# Minibinder mutations against a Streptomyces hemolysin-type calcium-binding repeat protein

Target sequence: MKIVSTLLKRAAGPVLVAGLVVTSSATPAAAAQPPGSTAFRIFGGLVGLQARTGVNNVVTASTSTGRLILTDTTGIAIGPGCTRVDANTADCGSAATVTRLAVQLGDGNDSFDGSTANVSTTADAGTGTDSVKTNGRSDTVGVEDNTGGDTVDCGGGTDTVFADSGDTITNCERRF

Starting binder sequence: SSSSESLELIMEALAKALEKMVEDFEKDLENADSEEDKKKIIKAFMKDFRKIMKKILAVIEASS

Modelled complex:
Amino acid sequence: MKIVSTLLKRAAGPVLVAGLVVTSSATPAAAAQPPGSTAFRIFGGLVGLQARTGVNNVVTASTSTGRLILTDTTGIAIGPGCTRVDANTADCGSAATVTRLAVQLGDGNDSFDGSTANVSTTADAGTGTDSVKTNGRSDTVGVEDNTGGDTVDCGGGTDTVFADSGDTITNCERRF
Amino acid sequence: SSSSESLELIMEALAKALEKMVEDFEKDLENADSEEDKKKIIKAFMKDFRKIMKKILAVIEASS
Repeated sequence: MKIVSTLLKRAAGPVLVAGLVVTSSATPAAAAQPPGSTAFRIFGGLVGLQARTGVNNVVTASTSTGRLILTDTTGIAIGPGCTRVDANTADCGSAATVTRLAVQLGDGNDSFDGSTANVSTTADAGTGTDSVKTNGRSDTVGVEDNTGGDTVDCGGGTDTVFADSGDTITNCERRF
Repeated sequence: SSSSESLELIMEALAKALEKMVEDFEKDLENADSEEDKKKIIKAFMKDFRKIMKKILAVIEASS
């Protein structure tokens, strides 16, 4: 058994250079970056997105045809409770039963637009220069990272933002 | 497998903990009397939020 596995592994390398021809003329797509974030829905109504370290994420959250749709232009890995629409789009189920959207963008210069999601959102943009829009529900946004230059538009509702003095904050009820 | 059941129970506990964190955060902010205390409350909440999100992802990856 082990000998067969080893032979297949080594034989594949030089086997009919033509047989590997499809992949050998280019750098392997395996050098392609992993998805920039992971989307999940757990325990009924908690939808989350966790960004990968070192990525400048560009994330949207929206309600489309009764479904909560998450996108990330840097790619999205599909966790439990969500299904893949394409490499950049996750369908996280019925929007009517979502109780909270939880977003963690980590480092990097990130963008989050949840203005059409219609769900209470907790968003941490983390470090870097970030742009965050939330919706008309009661939201909590964190952009405090000791560097200014972040932009937050909380939209409607009663919202809380934790930010630096150099950040641009609009439509937020409680700024700290 | 009993490990799969254990991971589901951990995930449930983490989701419940996140919901409770949000509830406790809103109450603590409402009851805080000074700006300094409110800053401490939201700073602590954001730290705990980062931790619990990372834990949720770690459990997801362990169960895949």

The site on this hemolysin-type calcium-binding repeat-containing protein was a face made mostly of strands. Target Phe40, Ile42, Phe43 and Leu46 formed a hydrophobic patch at one end, and Phe162 and Phe176 another at the far end. Between them lay a more polar stretch, including target Arg100, Gln104, Thr122 and Asp124. The 64-residue binder laid two helices across this face.

All structures and outcomes here were computed, and none was tested experimentally. Each candidate was made from, and compared with, the best design so far, called the working design. Mutations are always in the binder.

## Candidate 1: Glu12 to Asp, Ala15 to Glu, Phe49 to Leu

This was a poorer predicted binder. On helix 2, Phe49 had spanned target Ala102, Val103, Gln104, Thr122 and Asp124, whereas leucine reached only Thr122. On helix 1, Asp12 let go of target Phe43, and Glu15 brought charge to the hydrophobic patch while losing target Ile42. The binder shifted, breaking its Glu19 salt bridge to target Arg100.

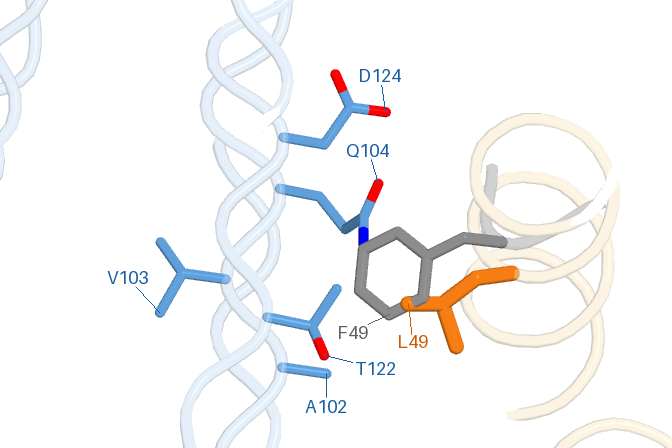
Phe49 to Leu near target Ala102, Gln104 and Thr122, with the old side chain gray, the new one orange and target residues blue. Dashes in these pictures mark polar contacts in a single prediction; the text follows the consensus of the predictions, so the two can differ.

## Candidate 2: Arg50 to Asn, Met53 to Leu, Leu57 to Asn, Ile60 to Ala

Predicted affinity decreased sharply. Asn50 replaced a salt bridge to target Asp124 with a hydrogen bond. Further along helix 2, Leu53 kept methionine's partners, but Asn57 lost target Thr38 and Ala60 lost target Phe40. Giving up both charge pairing and hydrophobic cover probably contributed.

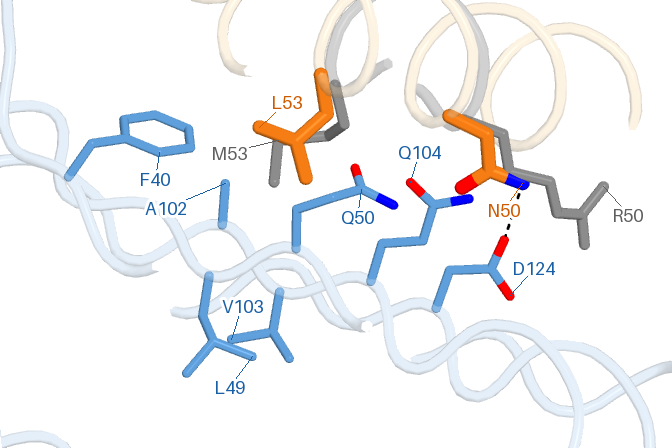
Met53 to Leu and Arg50 to Asn near target Phe40, Gln104 and Asp124.

## Candidate 3: Glu12 to Lys, Glu19 to Lys, Lys43 to Tyr, Met53 to Arg

The result was a much poorer predicted binder, and it could not be placed reliably on the target. Met53 had rested on target Phe40, Ala102 and Gln104, where a charge may be hard to bury. Lys19 may also have been repelled by target Arg100, glutamate's former partner.

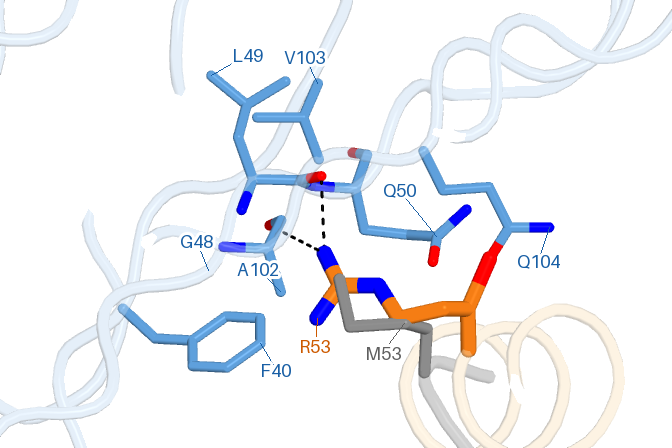
Met53 to Arg near target Phe40, Ala102 and Gln104.

## Candidate 4: Glu12 to Leu, Ile42 to Trp, Lys43 to Trp, Ile60 to Leu

Predicted affinity decreased steeply. Binder Trp42 traded target Phe176 for Thr140 and Gly142, while binder Trp43 left target Phe162 for Glu144. Binder Leu29 also lost target Phe176, suggesting that the adjacent indoles disturbed this end of the interface. Both new leucines kept the existing contacts.

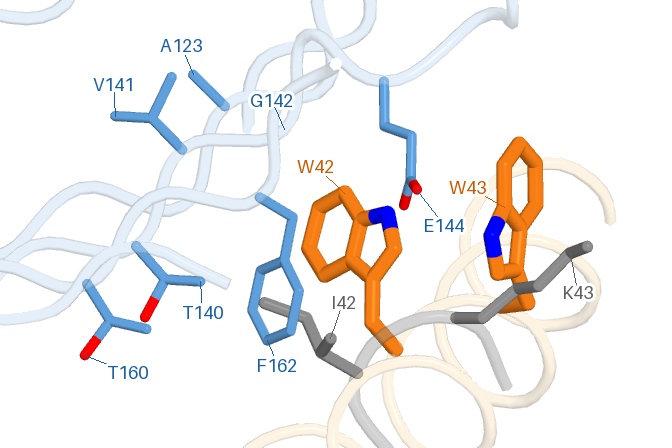
Ile42 to Trp and Lys43 to Trp near target Thr140, Glu144 and Phe162.

## Candidate 5: Glu19 to Phe, Lys39 to Arg, Met46 to Phe, Val59 to Ala

Predicted affinity increased, and this became the working design. On helix 2, Phe46 kept methionine's contacts with target Asp124 and Gly142 and added Thr140, Val141 and Phe162; a flat ring plausibly suits the room left by a glycine. Arg39 added target Phe162 and a hydrogen bond to the backbone of target Phe176. Phe19 exchanged the salt bridge for packing against target Gly44, Leu46 and Thr99, while position 59 stayed off the interface. No single mutation could be credited.

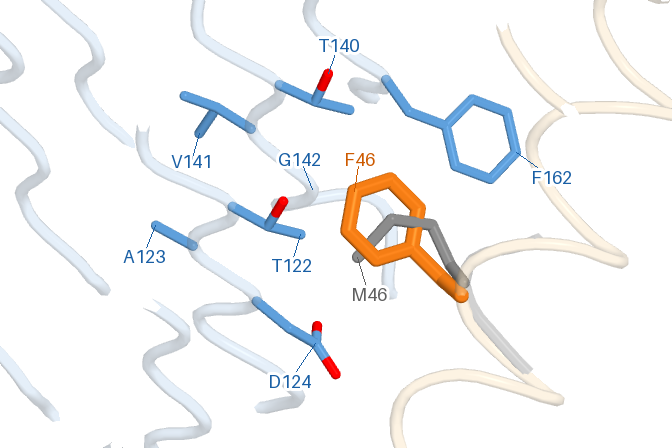
Met46 to Phe near target Asp124, Thr140, Gly142 and Phe162.

## Candidate 6: Val22 to Thr, Phe45 to Gln, Phe46 to Tyr, Arg50 to Trp

These mutations made a poorer predicted binder. Thr22 and Gln45, both more polar, lost target Arg100 and Thr122 respectively. Tyr46 hydrogen-bonded to the backbone of target Gly142 but covered less of the face. Trp50 spread widely but could not form the salt bridge to target Asp124, and the binder repositioned.

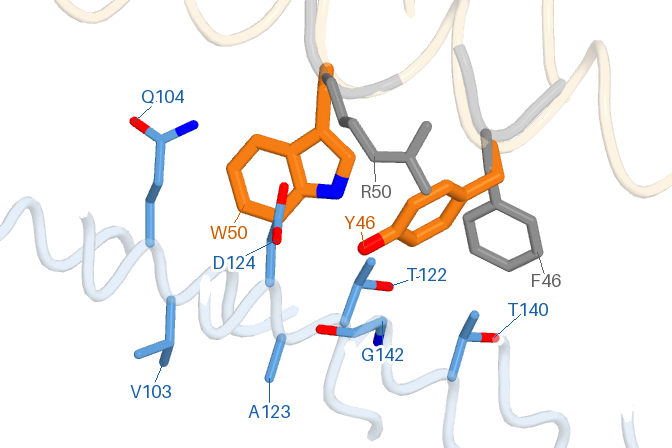
Phe46 to Tyr and Arg50 to Trp near target Gln104, Asp124 and Gly142, with the old binder overlaid on the new pose.

## Candidate 7: Lys16 to Trp, Glu35 to Trp, Arg39 to Val, Phe49 to Met

Predicted affinity was essentially unchanged, so the working design stayed. Trp16 left target Phe43, Val39 lost the backbone hydrogen bond, and Met49 only grazed target Gln104 and Thr122. Trp35 still lay against target Phe176. The contacts did not explain why these losses cost so little.

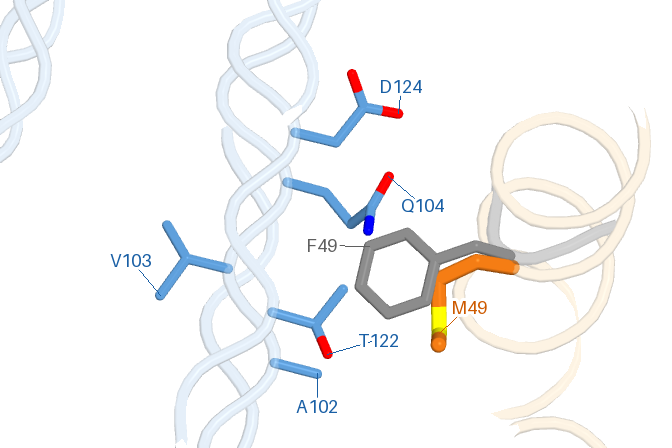
Phe49 to Met near target Gln104 and Thr122.

## Candidate 8: Glu12 to Lys, Lys40 to Glu, Ile60 to Val

This was an equivalent predicted binder and was not kept. Lys12 still packed against target Phe43, presumably through its aliphatic stem, and binder position 40 had no lasting contact with either charge. Near the end of helix 2, the smaller Val60 still reached target Phe40 and Pro80.

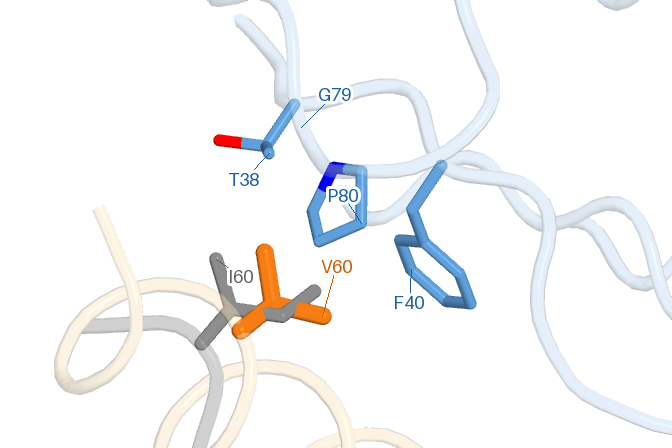
Ile60 to Val near target Phe40 and Pro80.

## Candidate 9: Glu12 to Lys, Arg39 to Lys, Ile42 to Val, Ile60 to Val

Again predicted affinity held level, leaving the working design in place. Lys39 retained target Phe176 without arginine's hydrogen bond, which suggested that bond was dispensable. Val42 preserved isoleucine's contacts with target Phe162 and Phe176, and Lys12 and Val60 behaved as before.

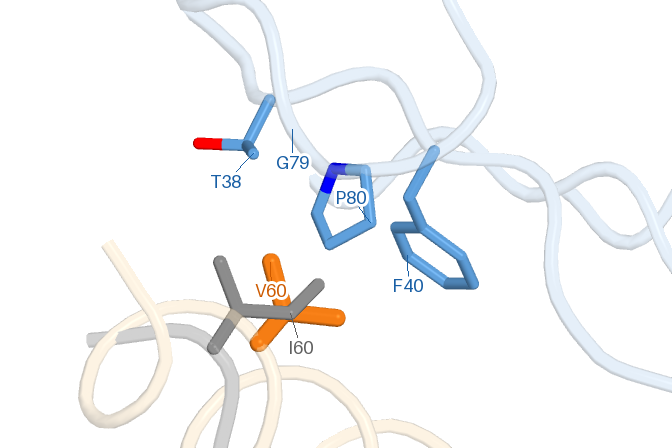
Ile60 to Val near target Thr38, Phe40 and Pro80.

## Candidate 10: Lys16 to Leu, Phe19 to Tyr, Arg50 to His, Ile56 to Trp

A large decrease in predicted affinity followed. Tyr19 swapped packing for hydrogen bonds to target Thr99 and the Gly44 backbone, and Leu16 left target Phe43. His50 bonded to target Gln104 but lost Asp124. Trp56 added target Leu46, though its bulk may have pushed binder Met53 off target Phe40.

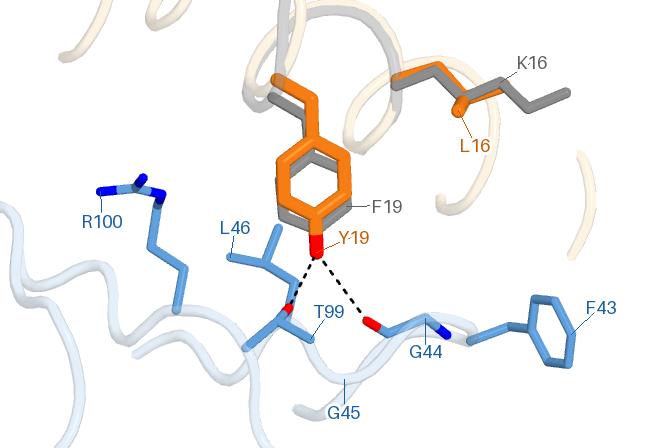
Phe19 to Tyr and Lys16 to Leu near target Phe43, Gly44 and Thr99.

## Candidate 11: Leu29 to Met, Glu35 to Gly, Ile42 to Phe, Arg50 to Lys

Predicted affinity decreased. Phe42 left target Phe176 for the Thr122 to Gly142 region, and Met29 settled against target Phe162. Gly35 made only glancing contact, and Lys50, though still positive, lost target Asp124. The binder shifted, pulling its Phe19 off target Leu46, so the ring's wider reach may have come at a cost elsewhere.

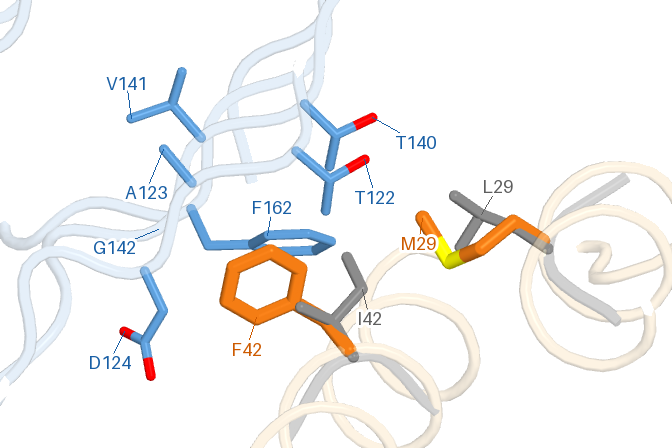
Ile42 to Phe and Leu29 to Met near target Thr122, Thr140 and Phe162, with the old binder overlaid on the new pose.

## Candidate 12: Leu18 to Lys, Lys43 to Leu, Phe49 to Tyr

This candidate was a far poorer predicted binder. Lys18 placed a charge against hydrophobic target Leu46, probably paying a desolvation cost. Tyr49 retained only target Ala102 and Thr122, with no hydrogen bond evident for its hydroxyl. Leu43 kept lysine's contact with target Phe162.

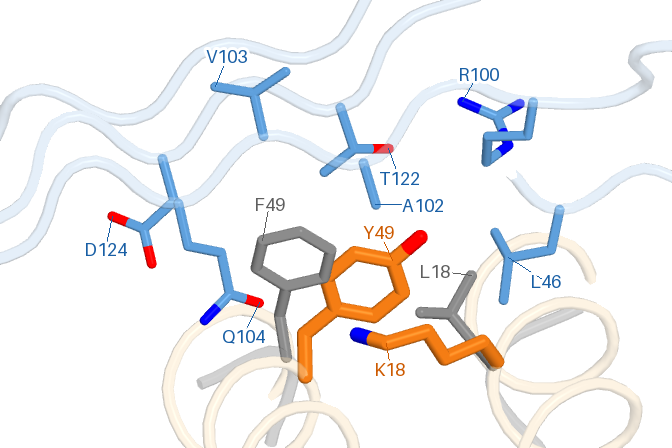
Phe49 to Tyr and Leu18 to Lys near target Leu46, Ala102 and Thr122.

## Candidate 13: Glu35 to Lys, Ile42 to Val, Ser64 to Gln

This was a better predicted binder and became the working design. Lys35 stayed on target Phe176, and Val42 on target Phe162 and Phe176. The terminal Gln64 brushed target Ile78 and Gly79, and binder Phe45 gained target Thr140. These small differences did not clearly explain the gain, and Val42 had brought none among the mutations of candidate 9.

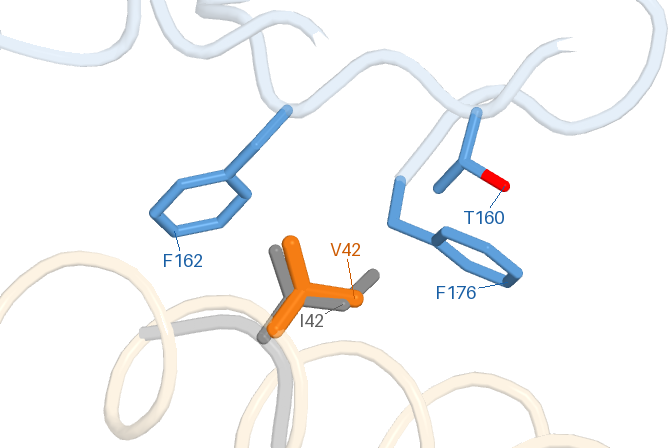
Ile42 to Val near target Phe162 and Phe176.

## Candidate 14: Glu12 to Ala, Phe25 to Leu, Lys35 to Arg, Lys54 to Tyr

Predicted affinity barely moved, and the mutations were dropped. Ala12 and Arg35 kept target Phe43 and Phe176 respectively. Leu25 loosened its hold on target Thr140, while Tyr54 packed more fully against target Gln50, possibly offsetting that loss.

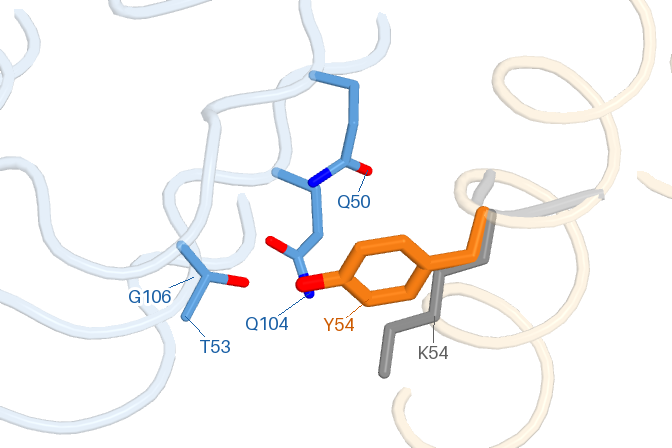
Lys54 to Tyr near target Gln50, Thr53 and Gln104.

## Candidate 15: Phe25 to Trp, Arg39 to Met, Leu57 to Val, Gln64 to Leu

The outcome was a poorer predicted binder. Met39 lost target Phe162 and the backbone hydrogen bonds to target Ala163 and Phe176, although earlier replacements of Arg39 had been tolerated. Trp25 added target Thr160, Val57 kept its partners, and Leu64 drifted clear of the target. The cause remained uncertain.

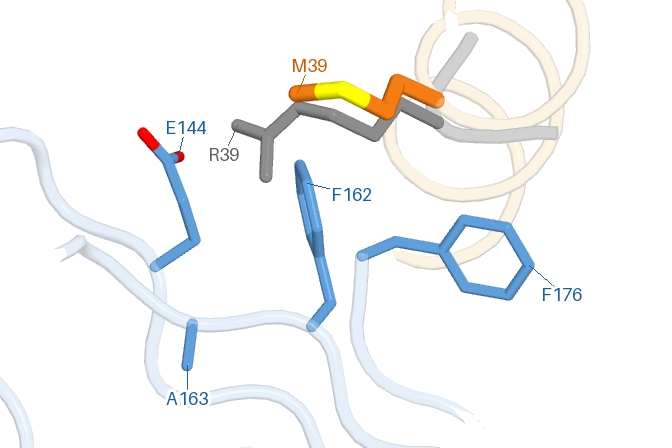
Arg39 to Met near target Phe162, Ala163 and Phe176.

## Candidate 16: Lys43 to Leu, Phe46 to Gln, Phe49 to His, Arg50 to His

Predicted affinity decreased. Gln46 hydrogen-bonded to target Asp124 and the Glu144 backbone, and both histidines bonded to target Gln104. These bonds apparently did not repay the reduced aromatic packing and the lost Arg50 salt bridge. Leu43 moved from target Phe162 to Glu144.

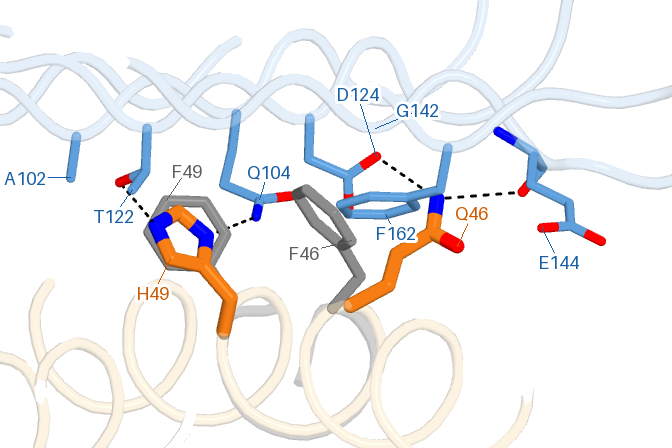
Phe46 to Gln and Phe49 to His near target Gln104, Asp124 and Glu144.

## Candidate 17: Met11 to Leu, Leu18 to Phe, Lys35 to Glu, Glu61 to Lys

This was a comparable predicted binder and was not carried forward. Leu11 kept target Ile42 and Pro80, while Phe18 extended from target Leu46 to Arg100 and Ala102, suggesting room for a larger hydrophobic group. Glu35 only skimmed target Phe176, and position 61 stayed clear. Binder Glu26 switched its salt bridge from target Arg174 to Arg100.

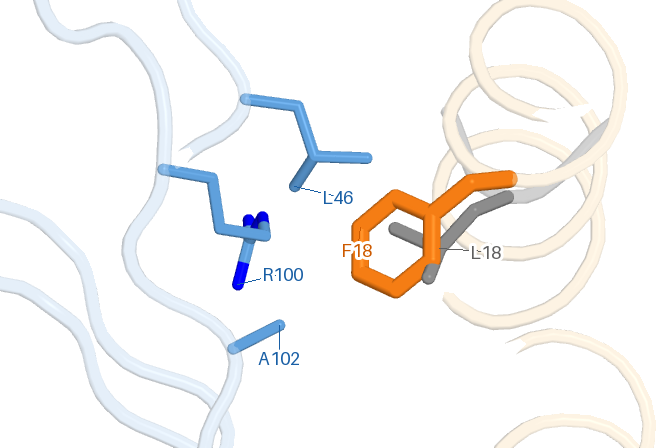
Leu18 to Phe near target Leu46, Arg100 and Ala102.

## Candidate 18: Lys38 to Ala, Lys43 to Arg, Phe46 to Leu, Met53 to Arg

Predicted affinity decreased greatly, and no dependable binding arrangement emerged. Lys38, Lys43 and Phe46 had covered the region around target Phe162 and Phe176. Arg53 was shared with candidate 3, which also lost its placement, pointing to charge beside target Phe40 without isolating it.

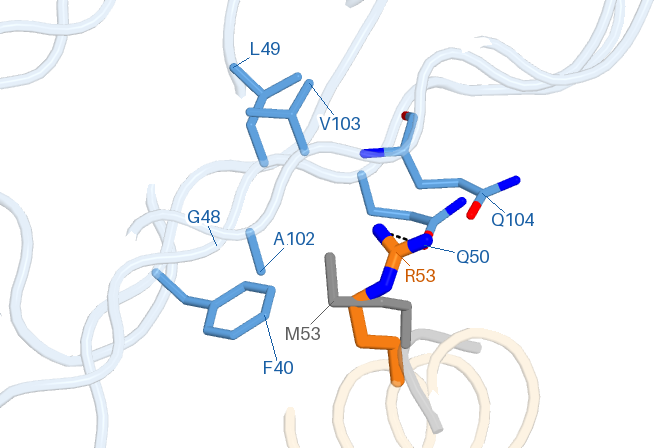
Met53 to Arg near target Phe40, Gln50 and Ala102.

## Candidate 19: Glu12 to Lys, Asp33 to Lys, Leu57 to Met

Predicted affinity stayed about the same, as did the working design. Met57 kept target Thr38 and Gln50 and also reached Phe40, to no evident benefit. Lys12 remained on target Phe43, and position 33, in the loop between the helices, stayed off the interface.

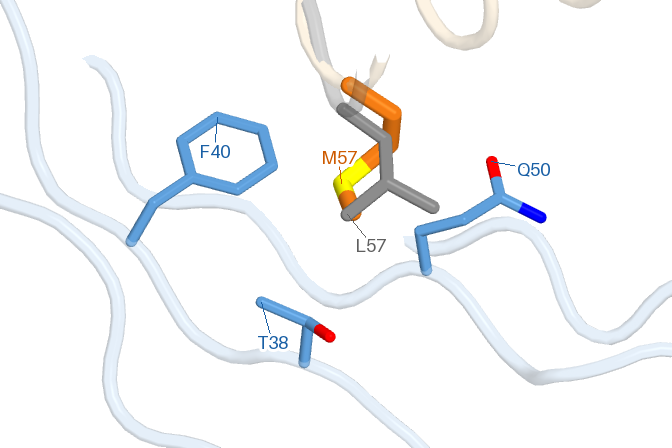
Leu57 to Met near target Thr38, Phe40 and Gln50.

## The resulting design

Candidate 13 was the best overall and a better predicted binder than the start. It carried Phe19, Arg39, Phe46 and Ala59 from candidate 5, plus Lys35, Val42 and Gln64, and its interface was modelled with confidence.

Final binder sequence: SSSSESLELIMEALAKALFKMVEDFEKDLENADSKEDKRKIVKAFFKDFRKIMKKILAAIEASQ

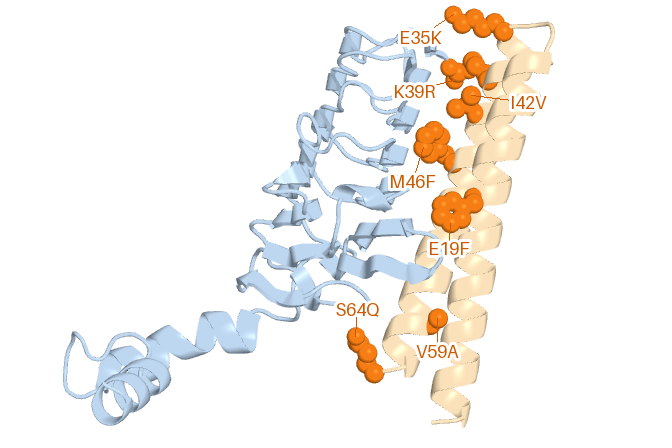
The whole final complex, with the target pale blue, the binder pale orange and side chains that differ from the start as orange spheres.

## What the predictions favored at this site

Since mutations always came in groups, these preferences are inferences. Helix 2 carried the middle of the interface, where the predictions favored Phe46 over target Thr140 to Gly142, Phe49 over target Ala102 and Thr122, and Arg50 paired with target Asp124. Every candidate replacing Phe46 or Arg50 was a poorer predicted binder. At position 49, methionine was the only replacement tolerated.

Beside target Phe162 and Phe176, the predictions favored valine or isoleucine at binder position 42, and either arginine or lysine served at 39. At the other end, they favored hydrophobic side chains: Met53, Ile56 and isoleucine or valine at 60 against target Phe40, leucine or methionine at 57, and leucine or phenylalanine at 18 with Phe19 against target Leu46. Binder positions 12 and 35 accepted varied chemistry.

The changes to avoid, on these predictions, were positive charge at binder positions 18 and 53, aromatic bulk at 42, and trading the packing of Phe19, Phe46 or Phe49 for polar groups, even where those formed new hydrogen bonds.